# Fitting a nanobody to an EH domain

A lone tryptophan sits in a helix of our target, an EH domain-containing protein. Its broad ring offers both a nonpolar face and a hydrogen-bond donor, with alanines, leucines and charged residues nearby.

The target sequence: PLCVILFVFVQLSNGNAAYEHYYRQLDPANTGKISAGDAAQFLKKSGLSDSTLGKIWDLADSDRKGYLDKRGFFIALRLVASAQGGNDISRNSLNKNVPAPKFVSVKL

The starting nanobody: QLQLVESGGGLVQAGGSMRLSCAASGTLGGFVMGWHRQAPGKQRELVAKILGGNTDYDDSVKGRFTISRDNTKNTVYLQMNSLKVEDTAVYYCAAQHIFHLGKEYWGQGTQVTVSS

Folding the sequences together gives this model.
């Protein structure tokens, strides 16, 4: 189980440590849940439109929980990076060259 | 810009059931969807809300009402069971995007009348 969990996160982040750093900032108590409000406030710093962020949210919270767990947050980060690179938001896809997303005034 | 249209209201006997629908003109991703109601001479009150699959209900309807959504049809539902005369009201569908909390969208309402 731990090996499977780590593999999923490495695949989503392409091994980029920024994903883990962003997660720790939003869930410092390691509860496993990021509220919709906290996620929205953070993701708006991407500079993406509310429409684009809404599409990202739907894909990231695919189980319809109304919050993001760590896997959902990593999916959101990857989709933000893809959208910042000019790609349409659709189904999840693994792009081997997806960089870390950029957020205004968020320190790594 | 988001348009909401309620349907499904009408007359029903106490103890009966009714399902309200709210059709949206666009995708519901990132929206908190809700049902509110306003009885004659009373203030509008929140009945139920949903974000994704996370639901919340007013105490007066818990166990009797269920909010749900179908993202493929851009539609939100309110299943109302064990209806009481005090449930008589105009029911409104409302939407608020989590990325723009200061903007609310409202439908025109649908009348629900519960007769004894």
């Amino acid at each position: 189980p731990l090996c499977v969990i780590l593999f999923v996160f490495v695949q989503l982040s392409n091994g980029n440590a920024a994903y883990e750093h962003y997660y720790r900032q939003l869930d410092p108590a390691n509860t496993g849940k990021i509220s919709a409000g906290d996620a929205a406030q953070f993701l708006k710093k991407s500079g993406l439109s509310d429409s684009t962020l809404g599409k990202i949210w739907d894909l990231a919270d695919s189980d319809r929980k109304g919050y993001l767990d760590k896997r959902g947050f990593f999916i959101a980060l990857r989709l933000v990076a893809s959208a910042q690179g000019g790609n349409d938001i659709s189904r999840n896809s693994l792009n081997k060259n997806v960089p870390a997303p950029k957020f205004v005034s968020v320190k790594l | 810009q988001l348009q909401l249209v309620e349907s499904g209201g009408g007359l029903v006997q106490a103890g009966g059931s009714m399902r309200l629908s709210c059709a949206a003109s666009g995708t519901l991703g990132g929206f908190v969807m809700g049902w509110h109601r306003q009885a004659p001479g009373k203030q509008r009150e929140l009945v139920a809300k949903i974000l994704g699959g996370n639901t919340d209900y007013d105490d007066s309807v818990k166990g009797r009402f269920t909010i749900s959504r179908d993202n493929t049809k851009n539609t939100v539902y309110l299943q109302m069971n064990s209806l009481k005369v005090e449930d008589t009201a105009v029911y409104y569908c409302a939407a608020q995007h989590i990325f723009h909390l200061g903007k609310e969208y409202w439908g025109q309402g649908t009348q629900v009348t519960v007769s004894s």

All structures and binding effects here are computed, so experiments could tell a different story. Residues are numbered sequentially along each chain, without an antibody numbering scheme. Mutations are always in the binder, whose recognition loops are CDR1, CDR2 and CDR3. Each design is made from, and compared with, the best so far, called the working design. We begin with the starting nanobody, which has no reliably predicted position on the target.

## Design 1: L28I + G30S + M33V + K103R

Predicted affinity rises sharply with L28I + G30S + M33V + K103R. The nanobody now takes up a defined position, with S30 in CDR1 grazing target G54, W57 and D58. Its I28, V33 and R103 make no lasting contact.

A small polar serine is plausible beside an aspartate, but such light contact hardly explains the gain. The other mutations may shape the loops, and none can be credited separately. All four enter the working design.

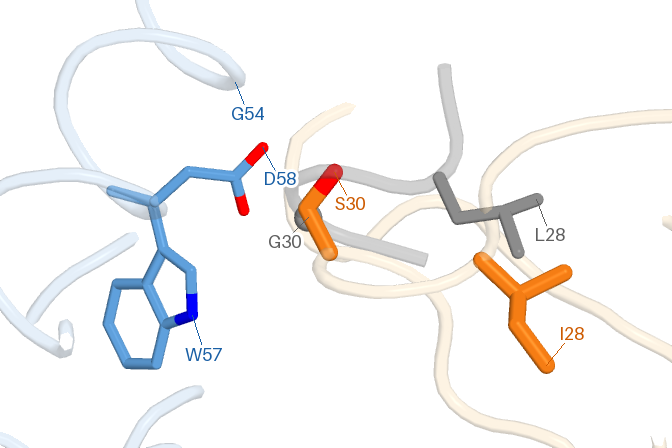
G30S and L28I with target G54, W57 and D58, showing old side chains in gray, new ones in orange and target residues in blue. Dashes in these pictures mark polar contacts in a single prediction; the discussion ignores those that don't recur across predictions.

## Design 2: S30I

S30I is predicted to impair binding severely. Where serine brushes target G54, W57 and D58, isoleucine brings a larger, branched group with no hydroxyl, and the binder can no longer be placed reliably. The spot may be too tight or too polar for it, so S30 stays.

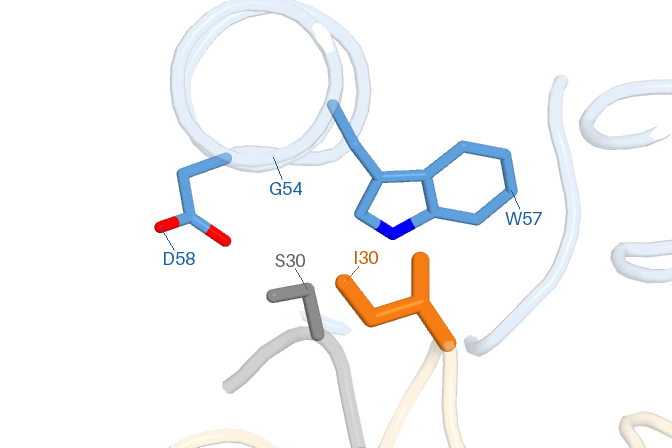
S30I beside target G54, W57 and D58.

## Design 3: G52T + I98Y

G52T + I98Y comes out far behind in the prediction. In the working design, G52 in CDR2 skims the target loop of R64, K65 and G66, while I98 in CDR3 rests against target W57. Both replacements add bulk, and no convincing complex results. Crowding at either site could be responsible.

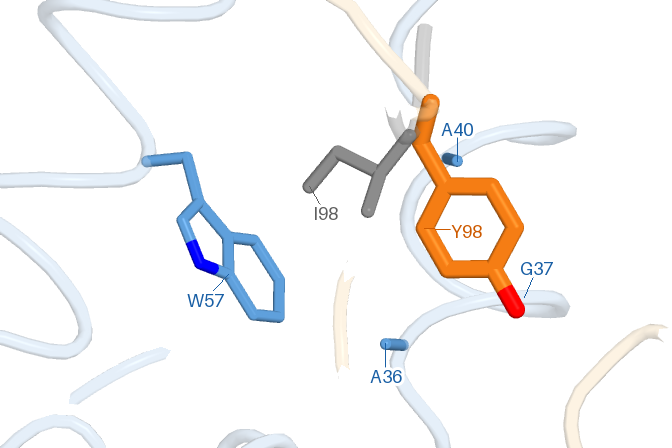
I98Y with target A36, G37, A40 and W57.

## Design 4: S30D + G52P

With S30D + G52P, predicted affinity falls steeply. The light contacts of binder S30 and G52 give way to an uncertain arrangement. Aspartate could repel target D58, and proline could deny CDR2 the backbone shape it adopts beside target R64 to G66. The pair does not separate these explanations.

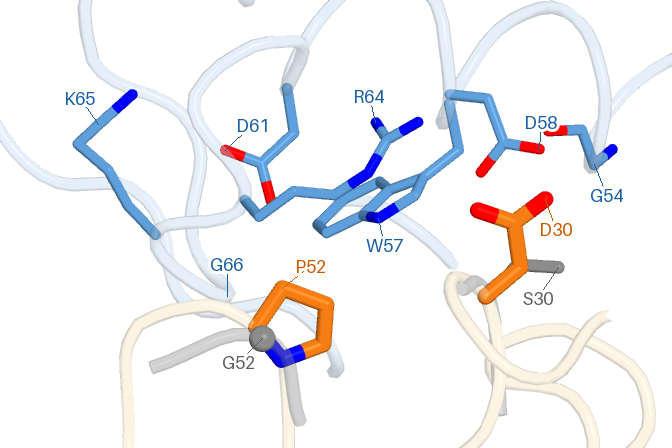
S30D and G52P laid onto the earlier design's pose, with target W57, D58 and R64 to G66.

## Design 5: G52W + N54Y

G52W + N54Y is predicted to be highly damaging. Binder N54 shares a backbone-to-backbone hydrogen bond with target K65, but the variant finds no dependable fit. Such a bond needs the two main chains close together, and two new aromatic rings may hold them apart.

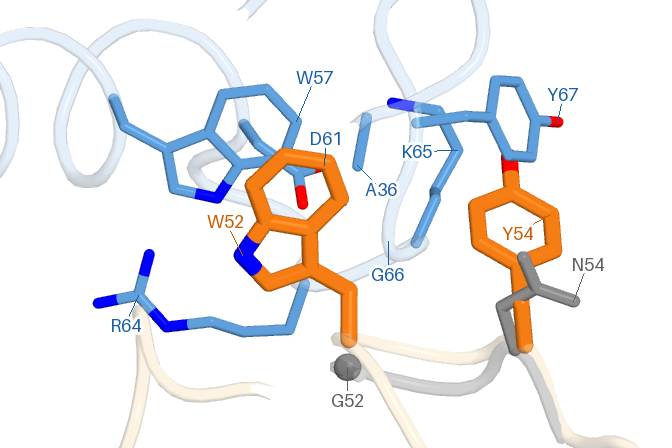
G52W and N54Y laid onto the earlier design's pose, with target W57 and R64 to Y67.

## Design 6: T55I

T55I is predicted to be tolerated, with essentially no change in binding. Neither threonine nor isoleucine at this CDR2 position keeps contact with the target, so the added nonpolar surface apparently has nothing to cover. The working design retains T55.

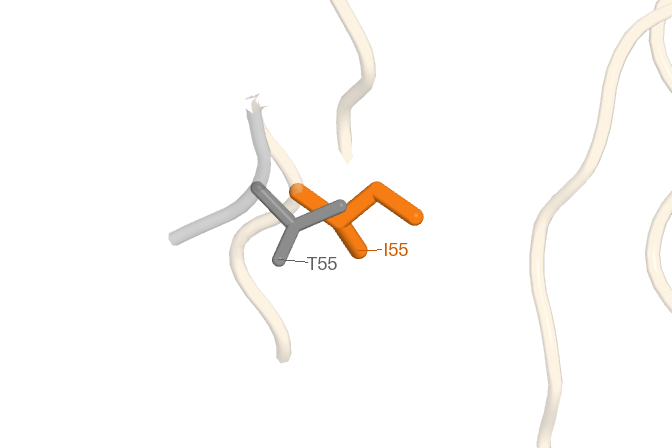
T55I, with no target residue near enough to be drawn.

## Design 7: G52Y

On its own, G52Y is predicted to impair binding greatly. Glycine lightly touches target R64, K65 and G66, whereas tyrosine leaves the binder's placement unresolved. This isolates position 52 for the first time. A need for glycine's small size or backbone freedom would also fit the threonine, proline and tryptophan designs.

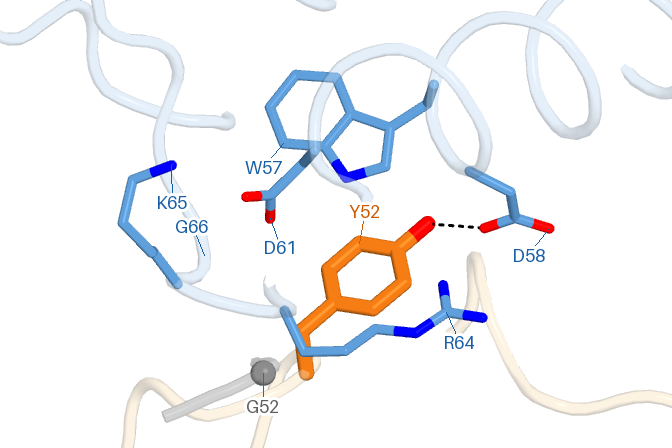
G52Y with target W57, D58, D61 and R64 to G66.

## Design 8: I98V

Predicted affinity falls a long way with I98V. Isoleucine lies against target W57, and with valine, just one carbon smaller, there is no credible docking. Nonpolar packing depends on a close fit, so valine may simply lack the reach. A conservative substitution need not have a small effect.

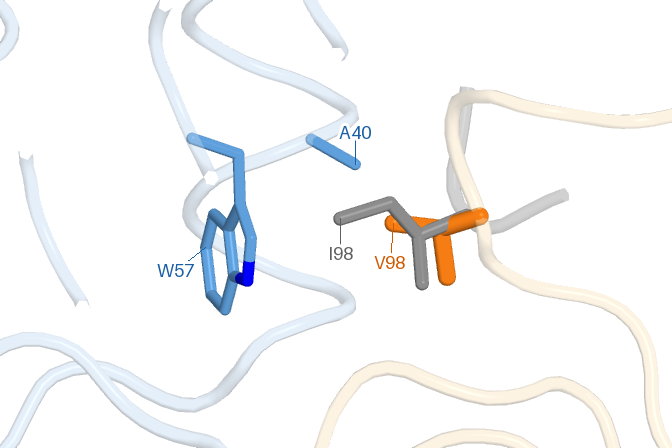
I98V beside target A40 and W57.

## Design 9: L51Y

L51Y lands far behind the working design in the prediction. Leucine in CDR2 sits against target G66, which has no side chain and so allows a close approach. The tyrosine variant has no well-defined position, perhaps because a long, rigid ring cannot nestle there as leucine does.

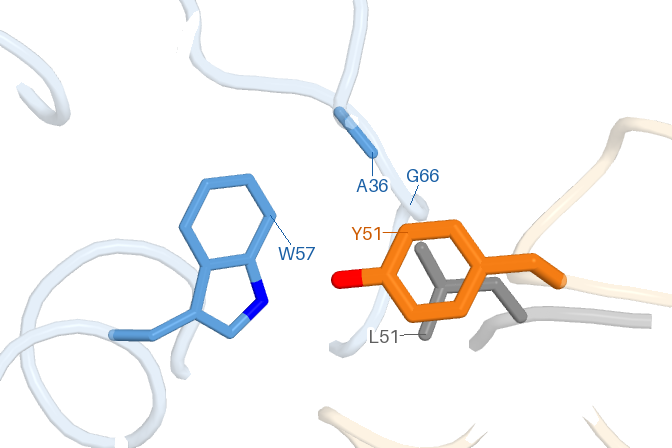
L51Y with target A36, W57 and G66.

## Design 10: G29E + G53R

The pair G29E + G53R is predicted to be very damaging. Beforehand, binder G29 grazes target W57 and D58, and binder G53 hydrogen-bonds to target R64, backbone to backbone. Afterwards the complex is uncertain. Glutamate near target D58 could bring repulsion, and replacing either glycine could alter a loop, but this design cannot assign the blame.

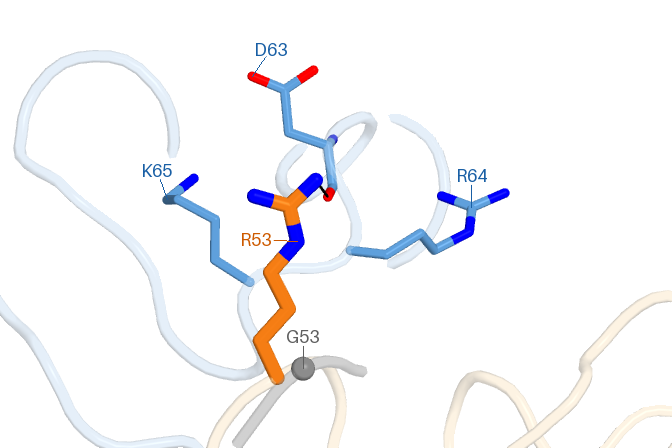
G53R with target D63, R64 and K65.

## Design 11: N54V + H100N

N54V + H100N is predicted to improve binding. Binder position 54 trades its backbone hydrogen bond with target K65 for packing against G66. In CDR3, histidine's packing against target D50 dwindles to a light touch from asparagine.

Compact valine may suit the exposed target glycine, although either mutation could supply the gain. Both are carried forward. In this new working design, binder G53 bonds to the backbones of both target R64 and K65, and the backbone of binder G29 hydrogen-bonds to target W57.

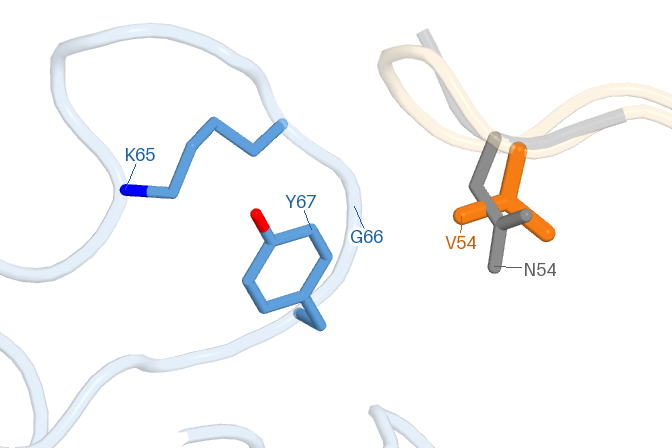
N54V with target K65, G66 and Y67.

## Design 12: G53N

G53N leaves predicted affinity about level. Asparagine preserves the backbone bonds to target R64 and K65 and adds packing against K65. These bonds evidently do not require glycine, yet the extra contact brings no clear benefit. G53 stays.

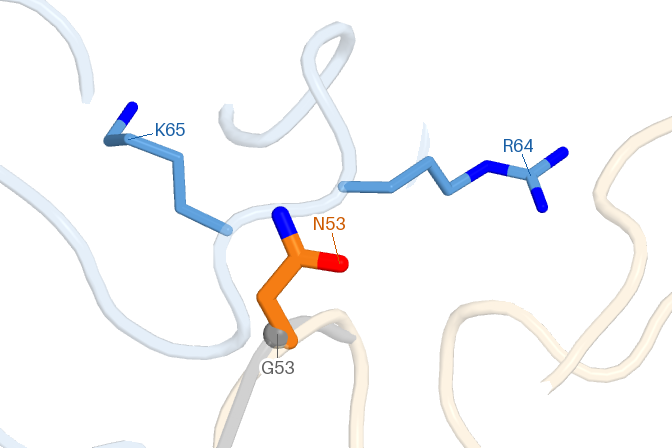
G53N beside target R64 and K65.

## Design 13: F99M

F99M is predicted to impair binding drastically. The phenylalanine in CDR3 nests among target A40, L43, D50, L53, G54 and W57, while its backbone hydrogen-bonds to target K44. With methionine, no trustworthy complex emerges. This largely nonpolar pocket seems to need a particular shape, which a flexible chain supplies less well than a flat ring.

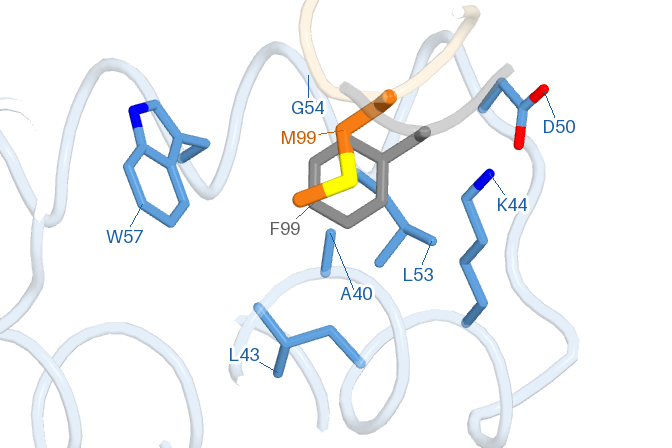
F99M among target A40, L43, K44, D50, L53, G54 and W57.

## Design 14: L51W + V54W + I98V + F99L

Together, L51W + V54W + I98V + F99L come out far behind in the prediction. Two binder residues lying against target G66 grow, two lying against target W57 shrink, and the binder loses its defined position. I98V alone is already very damaging in the prediction, so we learn little about the other three.

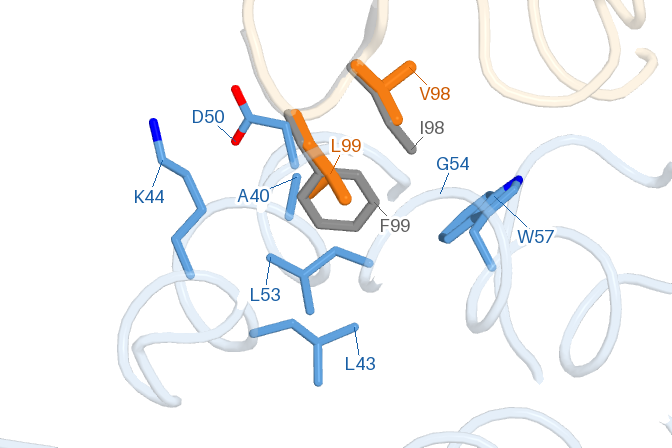
F99L and I98V laid onto the earlier design's pose, with target A40, L43, L53 and W57.

## Design 15: G29I + H97G + I98T + F99L

Predicted affinity falls heavily with G29I + H97G + I98T + F99L. The mutations reach binder G29, bonded to target W57, and H97, which brushes target D50 and G54, as well as the packing pair I98 and F99. No reliable placement remains. Reduced nonpolar bulk at 98 and 99 is a plausible cause, though altered loop shapes could contribute.

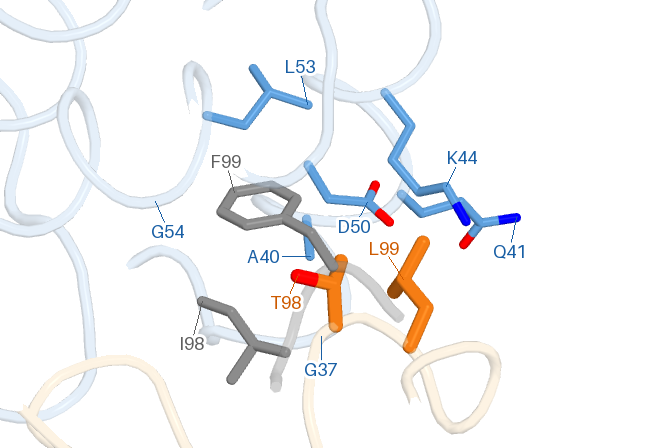
F99L and I98T laid onto the earlier design's pose, with target A40, K44, D50 and L53.

## Design 16: V54Q + F99Y

V54Q + F99Y is predicted to be severely damaging. Glutamine replaces the valine against target G66, tyrosine replaces the ring in the pocket, and the docking becomes uncertain. Burying a hydroxyl near target L43 and L53 could be costly, but so could losing the valine contact.

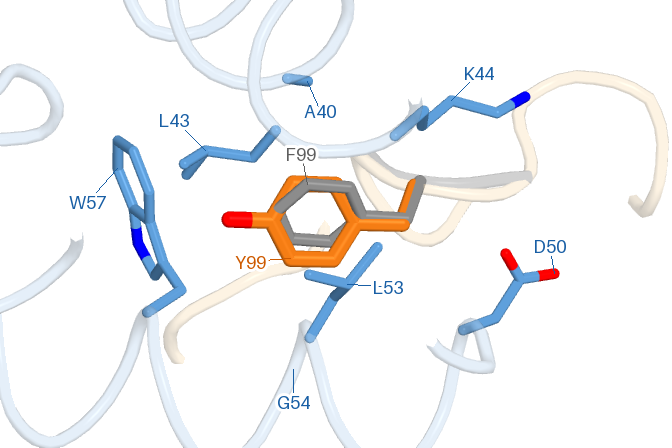
F99Y laid onto the earlier design's pose, with target A40, L43, L53 and W57.

## Design 17: F31Y + G53R + G102D + R103K

F31Y + G53R + G102D + R103K comes out roughly even in the prediction. Binder positions 31, 102 and 103 make no persistent contact before or after. The new R53 keeps the backbone bonds to target R64 and K65, leans on K65 and hydrogen-bonds to the backbone of target D63. Again, added contacts bring no net gain, and the mutations are not kept.

Since arginine fits here, G29E becomes the likelier culprit in design 10, although the surrounding sequences differ.

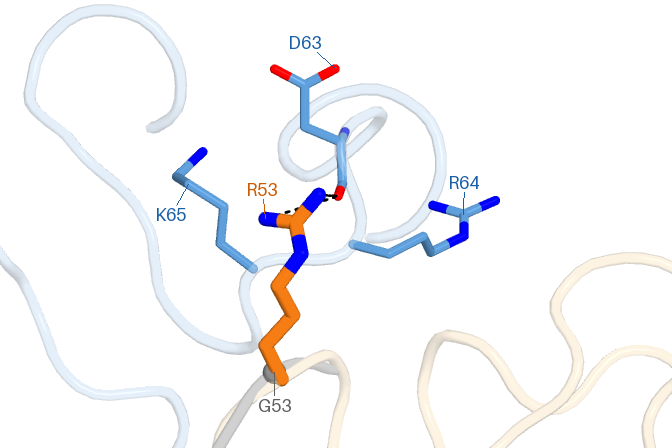
G53R beside target D63, R64 and K65.

## Design 18: H97S

Predicted affinity rises with H97S. Histidine only grazes target D50 and G54, and serine has no stable contact at all, but its CDR3 neighbours gain. Binder I98 now also packs against target A36 and A40, and binder N100 hydrogen-bonds to target D50. The smaller side chain probably lets the loop settle more closely, and the mutation is kept.

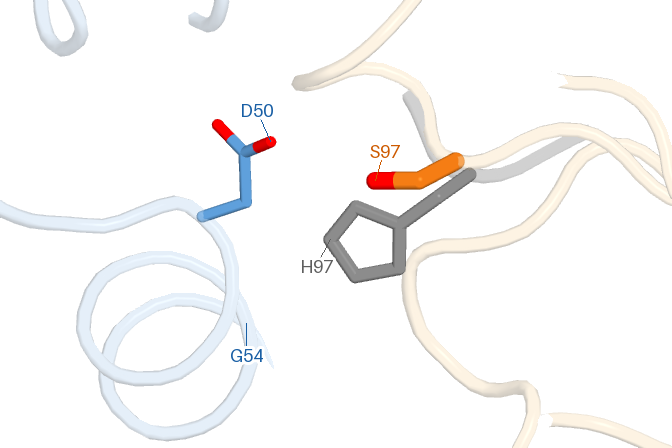
H97S with target D50 and G54.

## What this target asks of a binder

Design 18 is the best overall, far ahead of the start in the prediction and with a confidently modelled interface. It carries L28I + G30S + M33V + N54V + H97S + H100N + R103 in place of K103.

Its sequence: QLQLVESGGGLVQAGGSMRLSCAASGTIGSFVVGWHRQAPGKQRELVAKILGGVTDYDDSVKGRFTISRDNTKNTVYLQMNSLKVEDTAVYYCAAQSIFNLGREYWGQGTQVTVSS

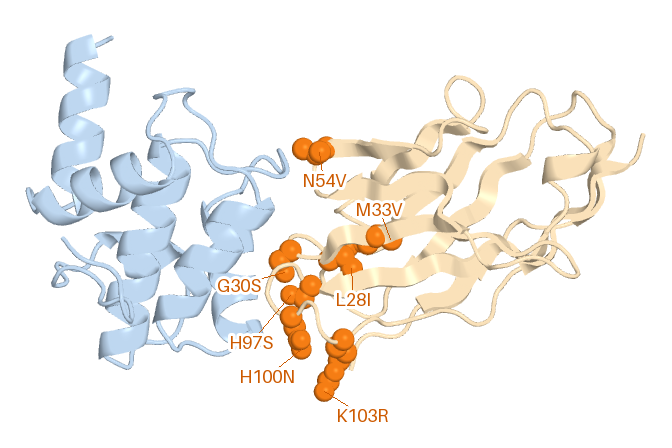
The whole final complex, with the target pale blue, the binder pale orange and side chains that differ from the start as orange spheres.

The predictions favor a closely fitted nonpolar core from CDR3: phenylalanine at 99 in the pocket beside target W57, and isoleucine at 98 against target A36, A40 and W57. Next to them, small S97 does better than histidine, and N100 offers target D50 a hydrogen bond.

Around this core, they favor compact side chains and backbone contacts. In CDR1, G29 hydrogen-bonds to target W57 and S30 rests against it. In CDR2, G53 pairs with the backbone of target R64 and K65, V54 covers target G66, and L51 and G52 are best retained. Framework N71 adds packing against target R64. Binder position 53 also accepts asparagine or arginine, and 55 accepts isoleucine, without predicted gain.

The clearest things to avoid, by these predictions, are isoleucine at binder position 30, a bulky ring such as tyrosine at 51 or 52, a shorter side chain at 98, and giving up the phenylalanine at 99.